# Fitting a minibinder to a helical, oily surface

An oily protein surface bordered by charges poses a double problem: a binder must cover the hydrocarbon closely while leaving the polar groups with water or suitable partners. Here that surface belongs to Regulatory subunit of type II PKA R-subunit domain containing 1, from Episquamata, and the binder is a 64-residue, two-helix protein. All structures and effects here are computed, with no lab measurement.

Target sequence: MVDQRSGLERLDVGSLRRDQQEKLLQFKINTRIANERYLRSHKEVELLLSGFLREVLTERPDNIREFAADYFTNPELPKKIQQQLMEKLNQAV

Starting binder: MSKEEKWLRFLYKAFPKLIPILDQMIEEAKNEGDEEGAKLLEEIREAFAEVKEDVKEKLKKMSQ

This is the structural model for those sequences.
Amino acid sequence: MVDQRSGLERLDVGSLRRDQQEKLLQFKINTRIANERYLRSHKEVELLLSGFLREVLTERPDNIREFAADYFTNPELPKKIQQQLMEKLNQAV
Amino acid sequence: MSKEEKWLRFLYKAFPKLIPILDQMIEEAKNEGDEEGAKLLEEIREAFAEVKEDVKEKLKKMSQ
């Protein structure tokens, strides 16, 4: 059953709900991504990883392997990455 | 060159960079006792290694 105190849930992984465990995991991995010096200097590569991580944790695919194959061959992904890179370029201008 | 080929070439250059970064993140997660994070990163790394090989094969067909 649902724990009504979701905003005050314990950080004990065994007591967290599935969706809260995934959010904590997403936060931990995004922090590691943000701390990678190479990724900070190579935004296009950072966006590949961080974007994929977000989709995996949002969609919760049963087979991450098959999901990745579909994700990276989706014709909309190049457009999304290019748009995100253009946003970075606008910040620098 | 087609939009698909241009994208595949980008992926082929990017994935060799991502795999060792994922290995580094996996080790960091293990060192911090984040076993769940390490397991997810390992799954992602395996998925990326497969995508890298798929991209390589597609590019081979395009370039002969």

Mutations are always in the binder. Each variant is made from the best design so far and compared with it, and is carried forward only if it comes out ahead.

## The hydrophobic face of helix 1

Q: What do A14G and L18Y do?

A: The variant is predicted to bind far worse. Binder A14 rests against target V45, a contact glycine loses. Binder L18 meets target V45 and L49, but tyrosine keeps only V45. Lost hydrophobic cover is a plausible cause, though glycine may also loosen the helix.

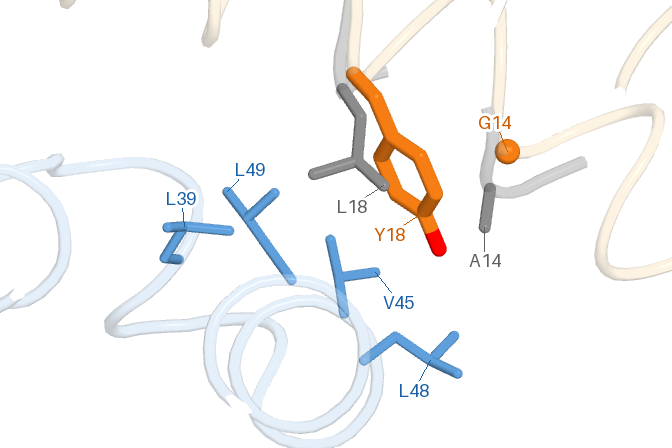
L18Y and A14G near target L39, V45, L48 and L49, with old side chains gray, new ones orange and target residues blue. Only one of the repeated predictions is pictured each time, with dashes for its possible hydrogen bonds; the text follows the consensus of the predictions, so the two can differ.

Q: How do W7I and L22W fare?

A: They are predicted to weaken binding greatly. Binder W7 lies against target L48, L77 and P78 and hydrogen-bonds to the backbone of target F72, which isoleucine's side chain cannot do. Binder L22 meets target L49, where tryptophan may be too bulky. The variant cannot be placed reliably, so its contacts are unknown.

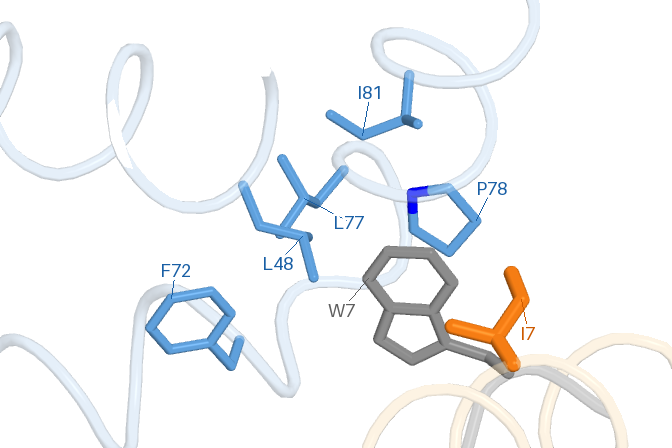
W7I, laid onto the earlier pose, near target L48, F72, L77 and P78.

Q: What about W7F with L18G?

A: This pair is far inferior by the score. Phenylalanine keeps target L77 and P78 but loses L48 and, lacking tryptophan's ring NH, the hydrogen bond. Glycine gives up target L49 and only grazes V45. Either loss could matter.

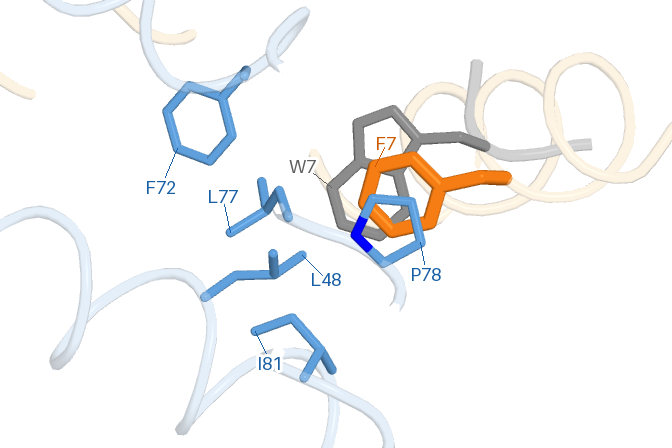
W7F beside target L48, F72, L77 and P78.

Q: What follows from L11M and I21N?

A: Binding is predicted to be much weaker. Binder L11 bridges target L48 and F72, while methionine reaches only F72. Binder I21 touches target E36, Y38 and L39, while asparagine retains only E36. A polar amide is probably poor cover for the ring and leucine left behind.

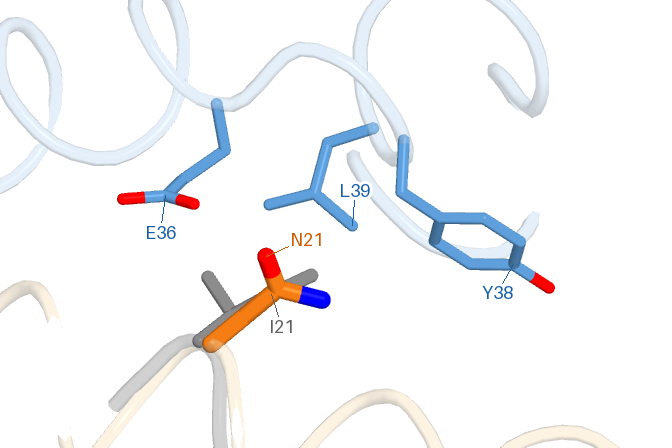
I21N beside target E36, Y38 and L39.

Q: What happens with L18G and L22M?

A: The variant is predicted to bind far worse, and its position on the target is uncertain. Both original leucines touch target L49, and L18 also covers V45. Deleting one side chain and making the other more flexible may leave this patch poorly supported.

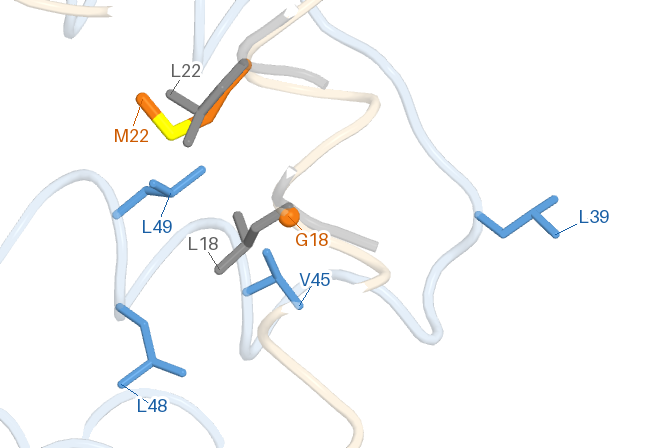
L18G and L22M near target V45, L48 and L49.

## Helix 2 and the neighbouring charges

Q: What is the effect of E28V and F48R?

A: They are predicted to impair binding severely, and no dependable arrangement emerges. Valine removes a negative charge near target E36, which seems helpful. But binder F48 nestles among target L49, F52 and F72, an oily setting where arginine's charge is probably costly. The pairing leaves that unproven.

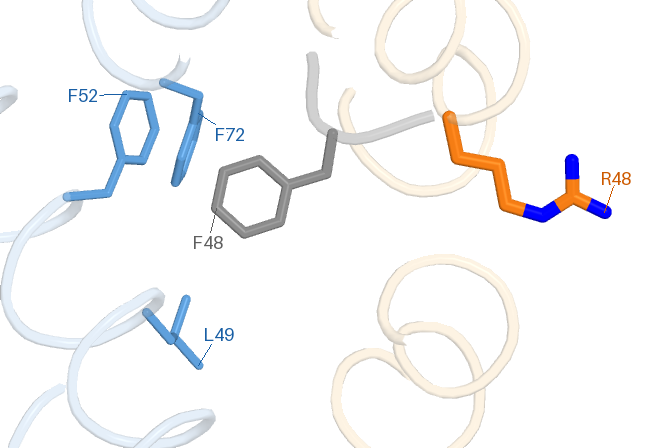
F48R, laid onto the earlier pose, among target L49, F52 and F72.

Q: What comes of F15L and E50D?

A: The variant is predicted to bind better and becomes the best design so far, carrying both mutations forward. In this model, leucine lacks the consistent contact that binder F15 makes with target F72. Aspartate keeps glutamate's salt bridge to target R65 but loses its close packing there. These contacts do not explain the gain.

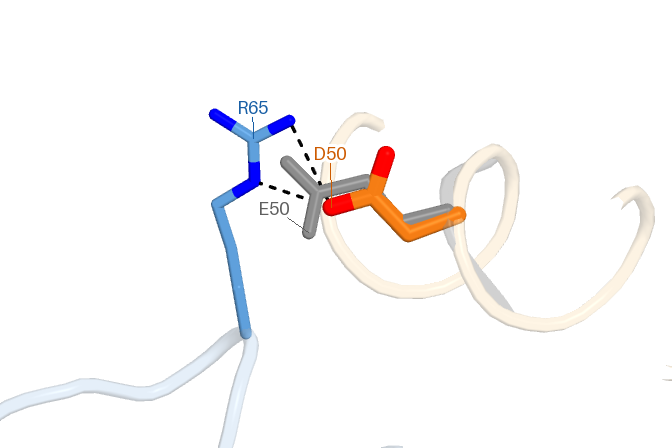
E50D beside target R65.

Q: How does the design respond to L18F and E43Y?

A: It is predicted to bind worse. Binder L18 now touches target V45, L48 and L49, and phenylalanine keeps these and adds F72. On helix 2, tyrosine only brushes target I64, which binder E43 lies against. The added contact does not ensure a better fit, though either mutation could be responsible.

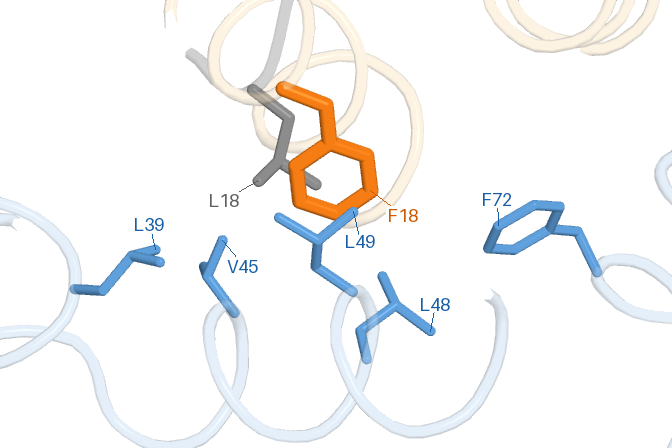
L18F among target V45, L48, L49 and F72.

Q: What do F10A and A47W bring?

A: They are predicted to weaken binding sharply, leaving the binder's placement unresolved. Alanine removes the ring that binder F10 lays against target E44 and L48. Binder A47 sits close to target I64 and R65, where tryptophan may not fit. A gap on one helix and crowding on the other are both plausible.

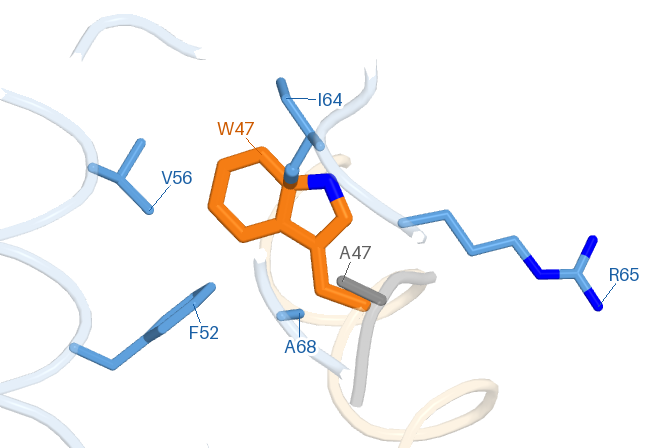
A47W near target F52, I64, R65 and A68.

## Helix 1 and the polar edge

Q: What changes with K6A and E28D?

A: The variant is predicted to bind better, and both mutations join the best design so far. Binder position 6 has no lasting target contact either way. Binder E28 sits near the like-charged target E36, whereas the shorter aspartate forms a salt bridge with target R32. Binder P20 also gains a backbone hydrogen bond to target N35, and I21 moves against N35. Trading repulsion for attraction is a likely reason, although K6A may help by favoring a helix.

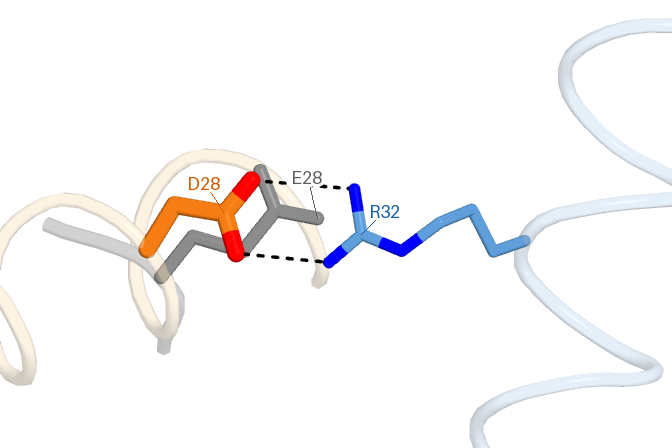
E28D beside target R32, with the old binder laid onto the new pose.

Q: Where do L22F and D28R lead?

A: The result is far inferior by the score. Arginine replaces the salt bridge to target R32 with one to target E36, and phenylalanine presses against target L49, which binder L22 now only skims. Meanwhile binder A14, L15 and L18 lose their current contacts with target V45, F72 and L49, respectively. The local gains may come at the expense of the helix's overall seating.

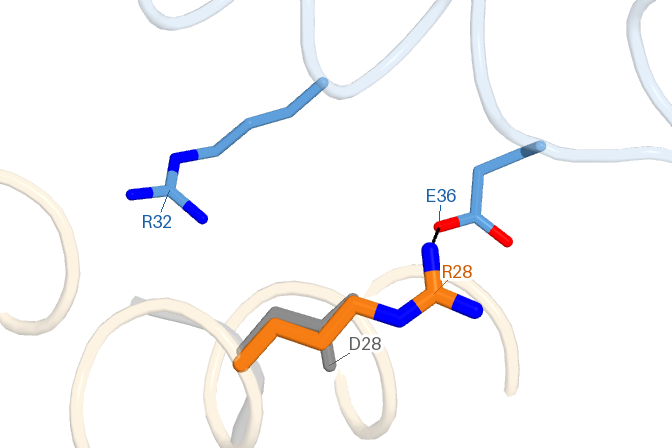
D28R between target R32 and E36, with the old binder laid onto the new pose.

Q: What do L18G and L22M do in this background?

A: They are again predicted to impair binding greatly. Glycine loses target V45 and scarcely reaches L49, while methionine moves from L49 to target L53. The binder settles differently and loses its hydrogen bonds to target N35. This fits a role for L18 in seating the helix, without isolating it.

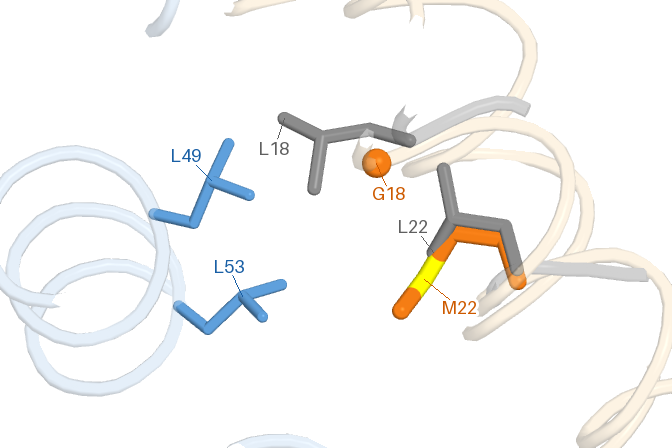
L18G and L22M near target L49 and L53, with the old binder laid onto the new pose.

## Contacts and outer positions on both helices

Q: How do L40V and D54N compare?

A: The variant is predicted to bind worse. Binder L40 rests on target V56, but valine meets target L25, I29 and L57 as the binder repositions. Asparagine grazes target A69, where binder D54 has no regular partner. Contacts with target F72 and N35 are lost elsewhere, which may outweigh the new ones.

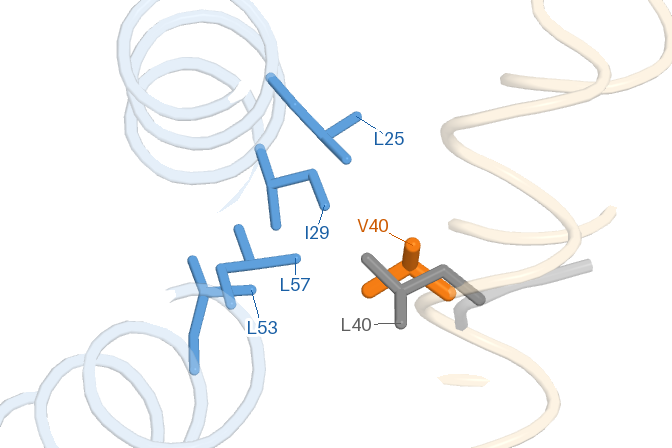
L40V near target L25, I29 and L57, with the old binder laid onto the new pose.

Q: What about K30R and E46D?

A: Predicted binding is essentially unchanged, so neither is kept. Both preserve charge, and neither binder position engages the target consistently before or after. Binder P20 loses its hydrogen bond to target N35, suggesting that this bond alone is not decisive.

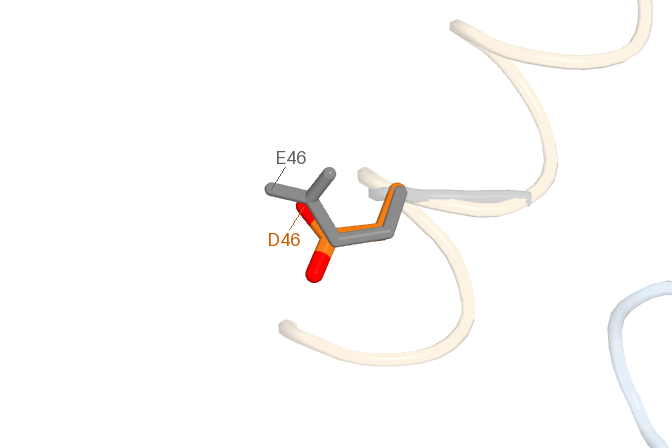
E46D, with no target residue close enough to be drawn.

Q: What results from F10R and D50G?

A: Together they are predicted to weaken binding greatly. Binder F10 covers target E44, V45 and L48, whereas arginine offers only a salt bridge to E44. Glycine abandons the salt bridge and packing between binder D50 and target R65, and the binder moves. The new charge pair apparently cannot repay these losses.

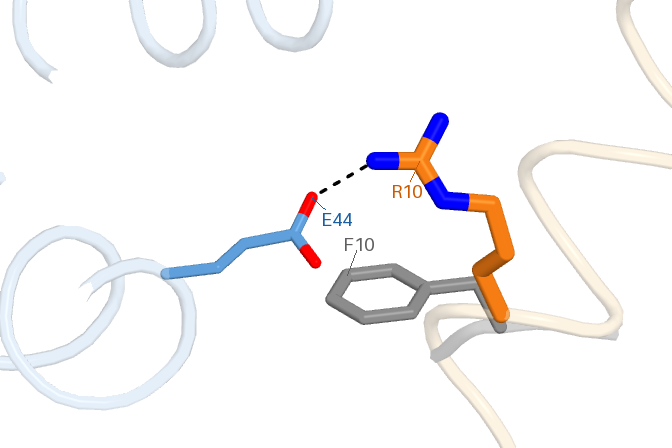
F10R beside target E44, with the old binder laid onto the new pose.

Q: How do L15V and L40N perform?

A: The variant is predicted to bind much worse. Valine loses the contact between binder L15 and target F72. Asparagine leaves target V56 and only brushes L25. Both suit a helix less well than leucine, and the amide is probably a poor match for this oily patch.

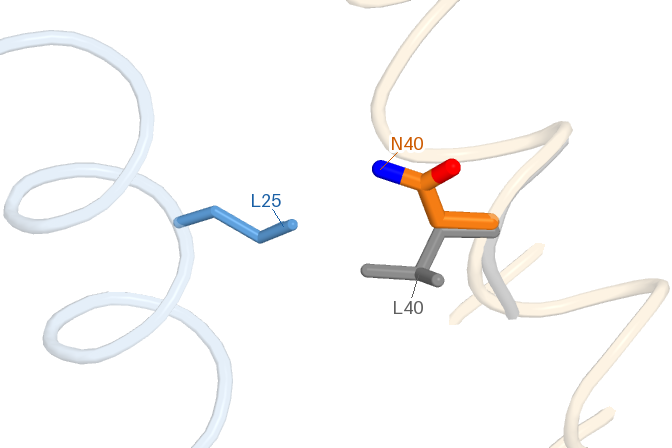
L40N near target L25, with the old binder laid onto the new pose.

Q: What is the effect of L22K and I44V?

A: They are predicted to impair binding severely. Like binder L22, lysine only skims target L49, but it also grazes L53, bringing a charge near hydrocarbon. Binder I44 touches target F52 and I64, while the smaller valine trades I64 for L53. Poorly solvated charge and looser packing could both contribute.

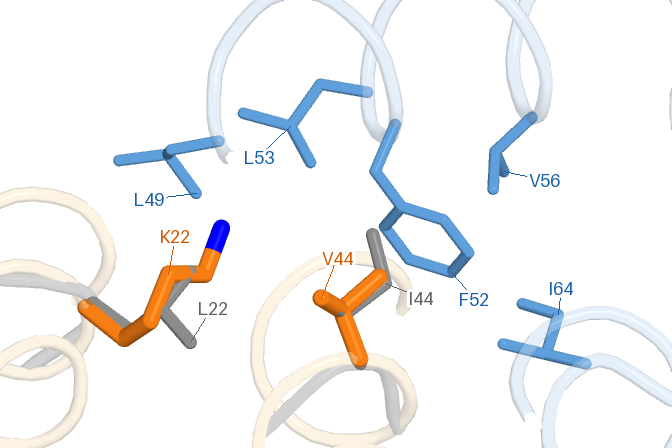
I44V and L22K near target L49, F52, L53 and I64.

## What the target wants

The best design overall carries K6A, F15L, E28D and E50D. It is predicted to bind better than the start, with a confidently modelled interface.

Final binder: MSKEEAWLRFLYKALPKLIPILDQMIEDAKNEGDEEGAKLLEEIREAFADVKEDVKEKLKKMSQ

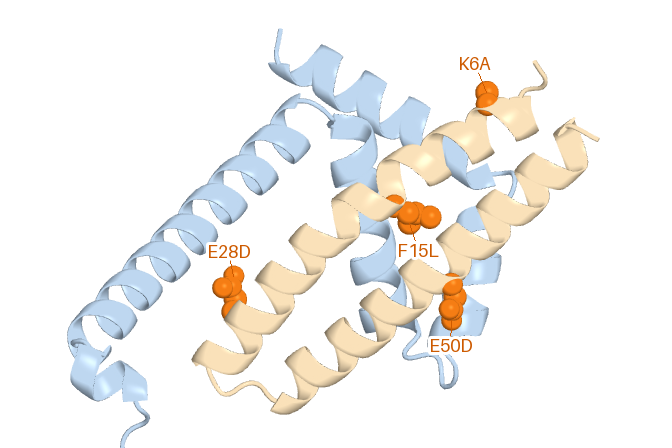
The final complex, with the target pale blue, the binder pale orange and side chains that differ from the start as orange spheres.

Because mutations come in pairs, preferences at single positions remain inferences. On binder helix 1, the predictions favor tryptophan at 7, for its broad ring and hydrogen bond to target F72, and phenylalanine at 10, over target V45 and L48. They favor compact A14 and aliphatic L11, L15, L18, I21 and L22 along the surface formed by target L39, V45, L49 and F72.

On helix 2, they favor keeping F48 among target L49, F52 and F72, with L40, I44 and small A47 covering target V56, F52 and I64. At the edges, they favor short acids: D28 toward target R32 and D50 toward target R65.

The modelled results argue against glycine at contact positions, polar or charged groups in the oily face, and extra bulk at 18, 22 or 47. A new contact or salt bridge seems of little use if the rest of the binder loses its fit.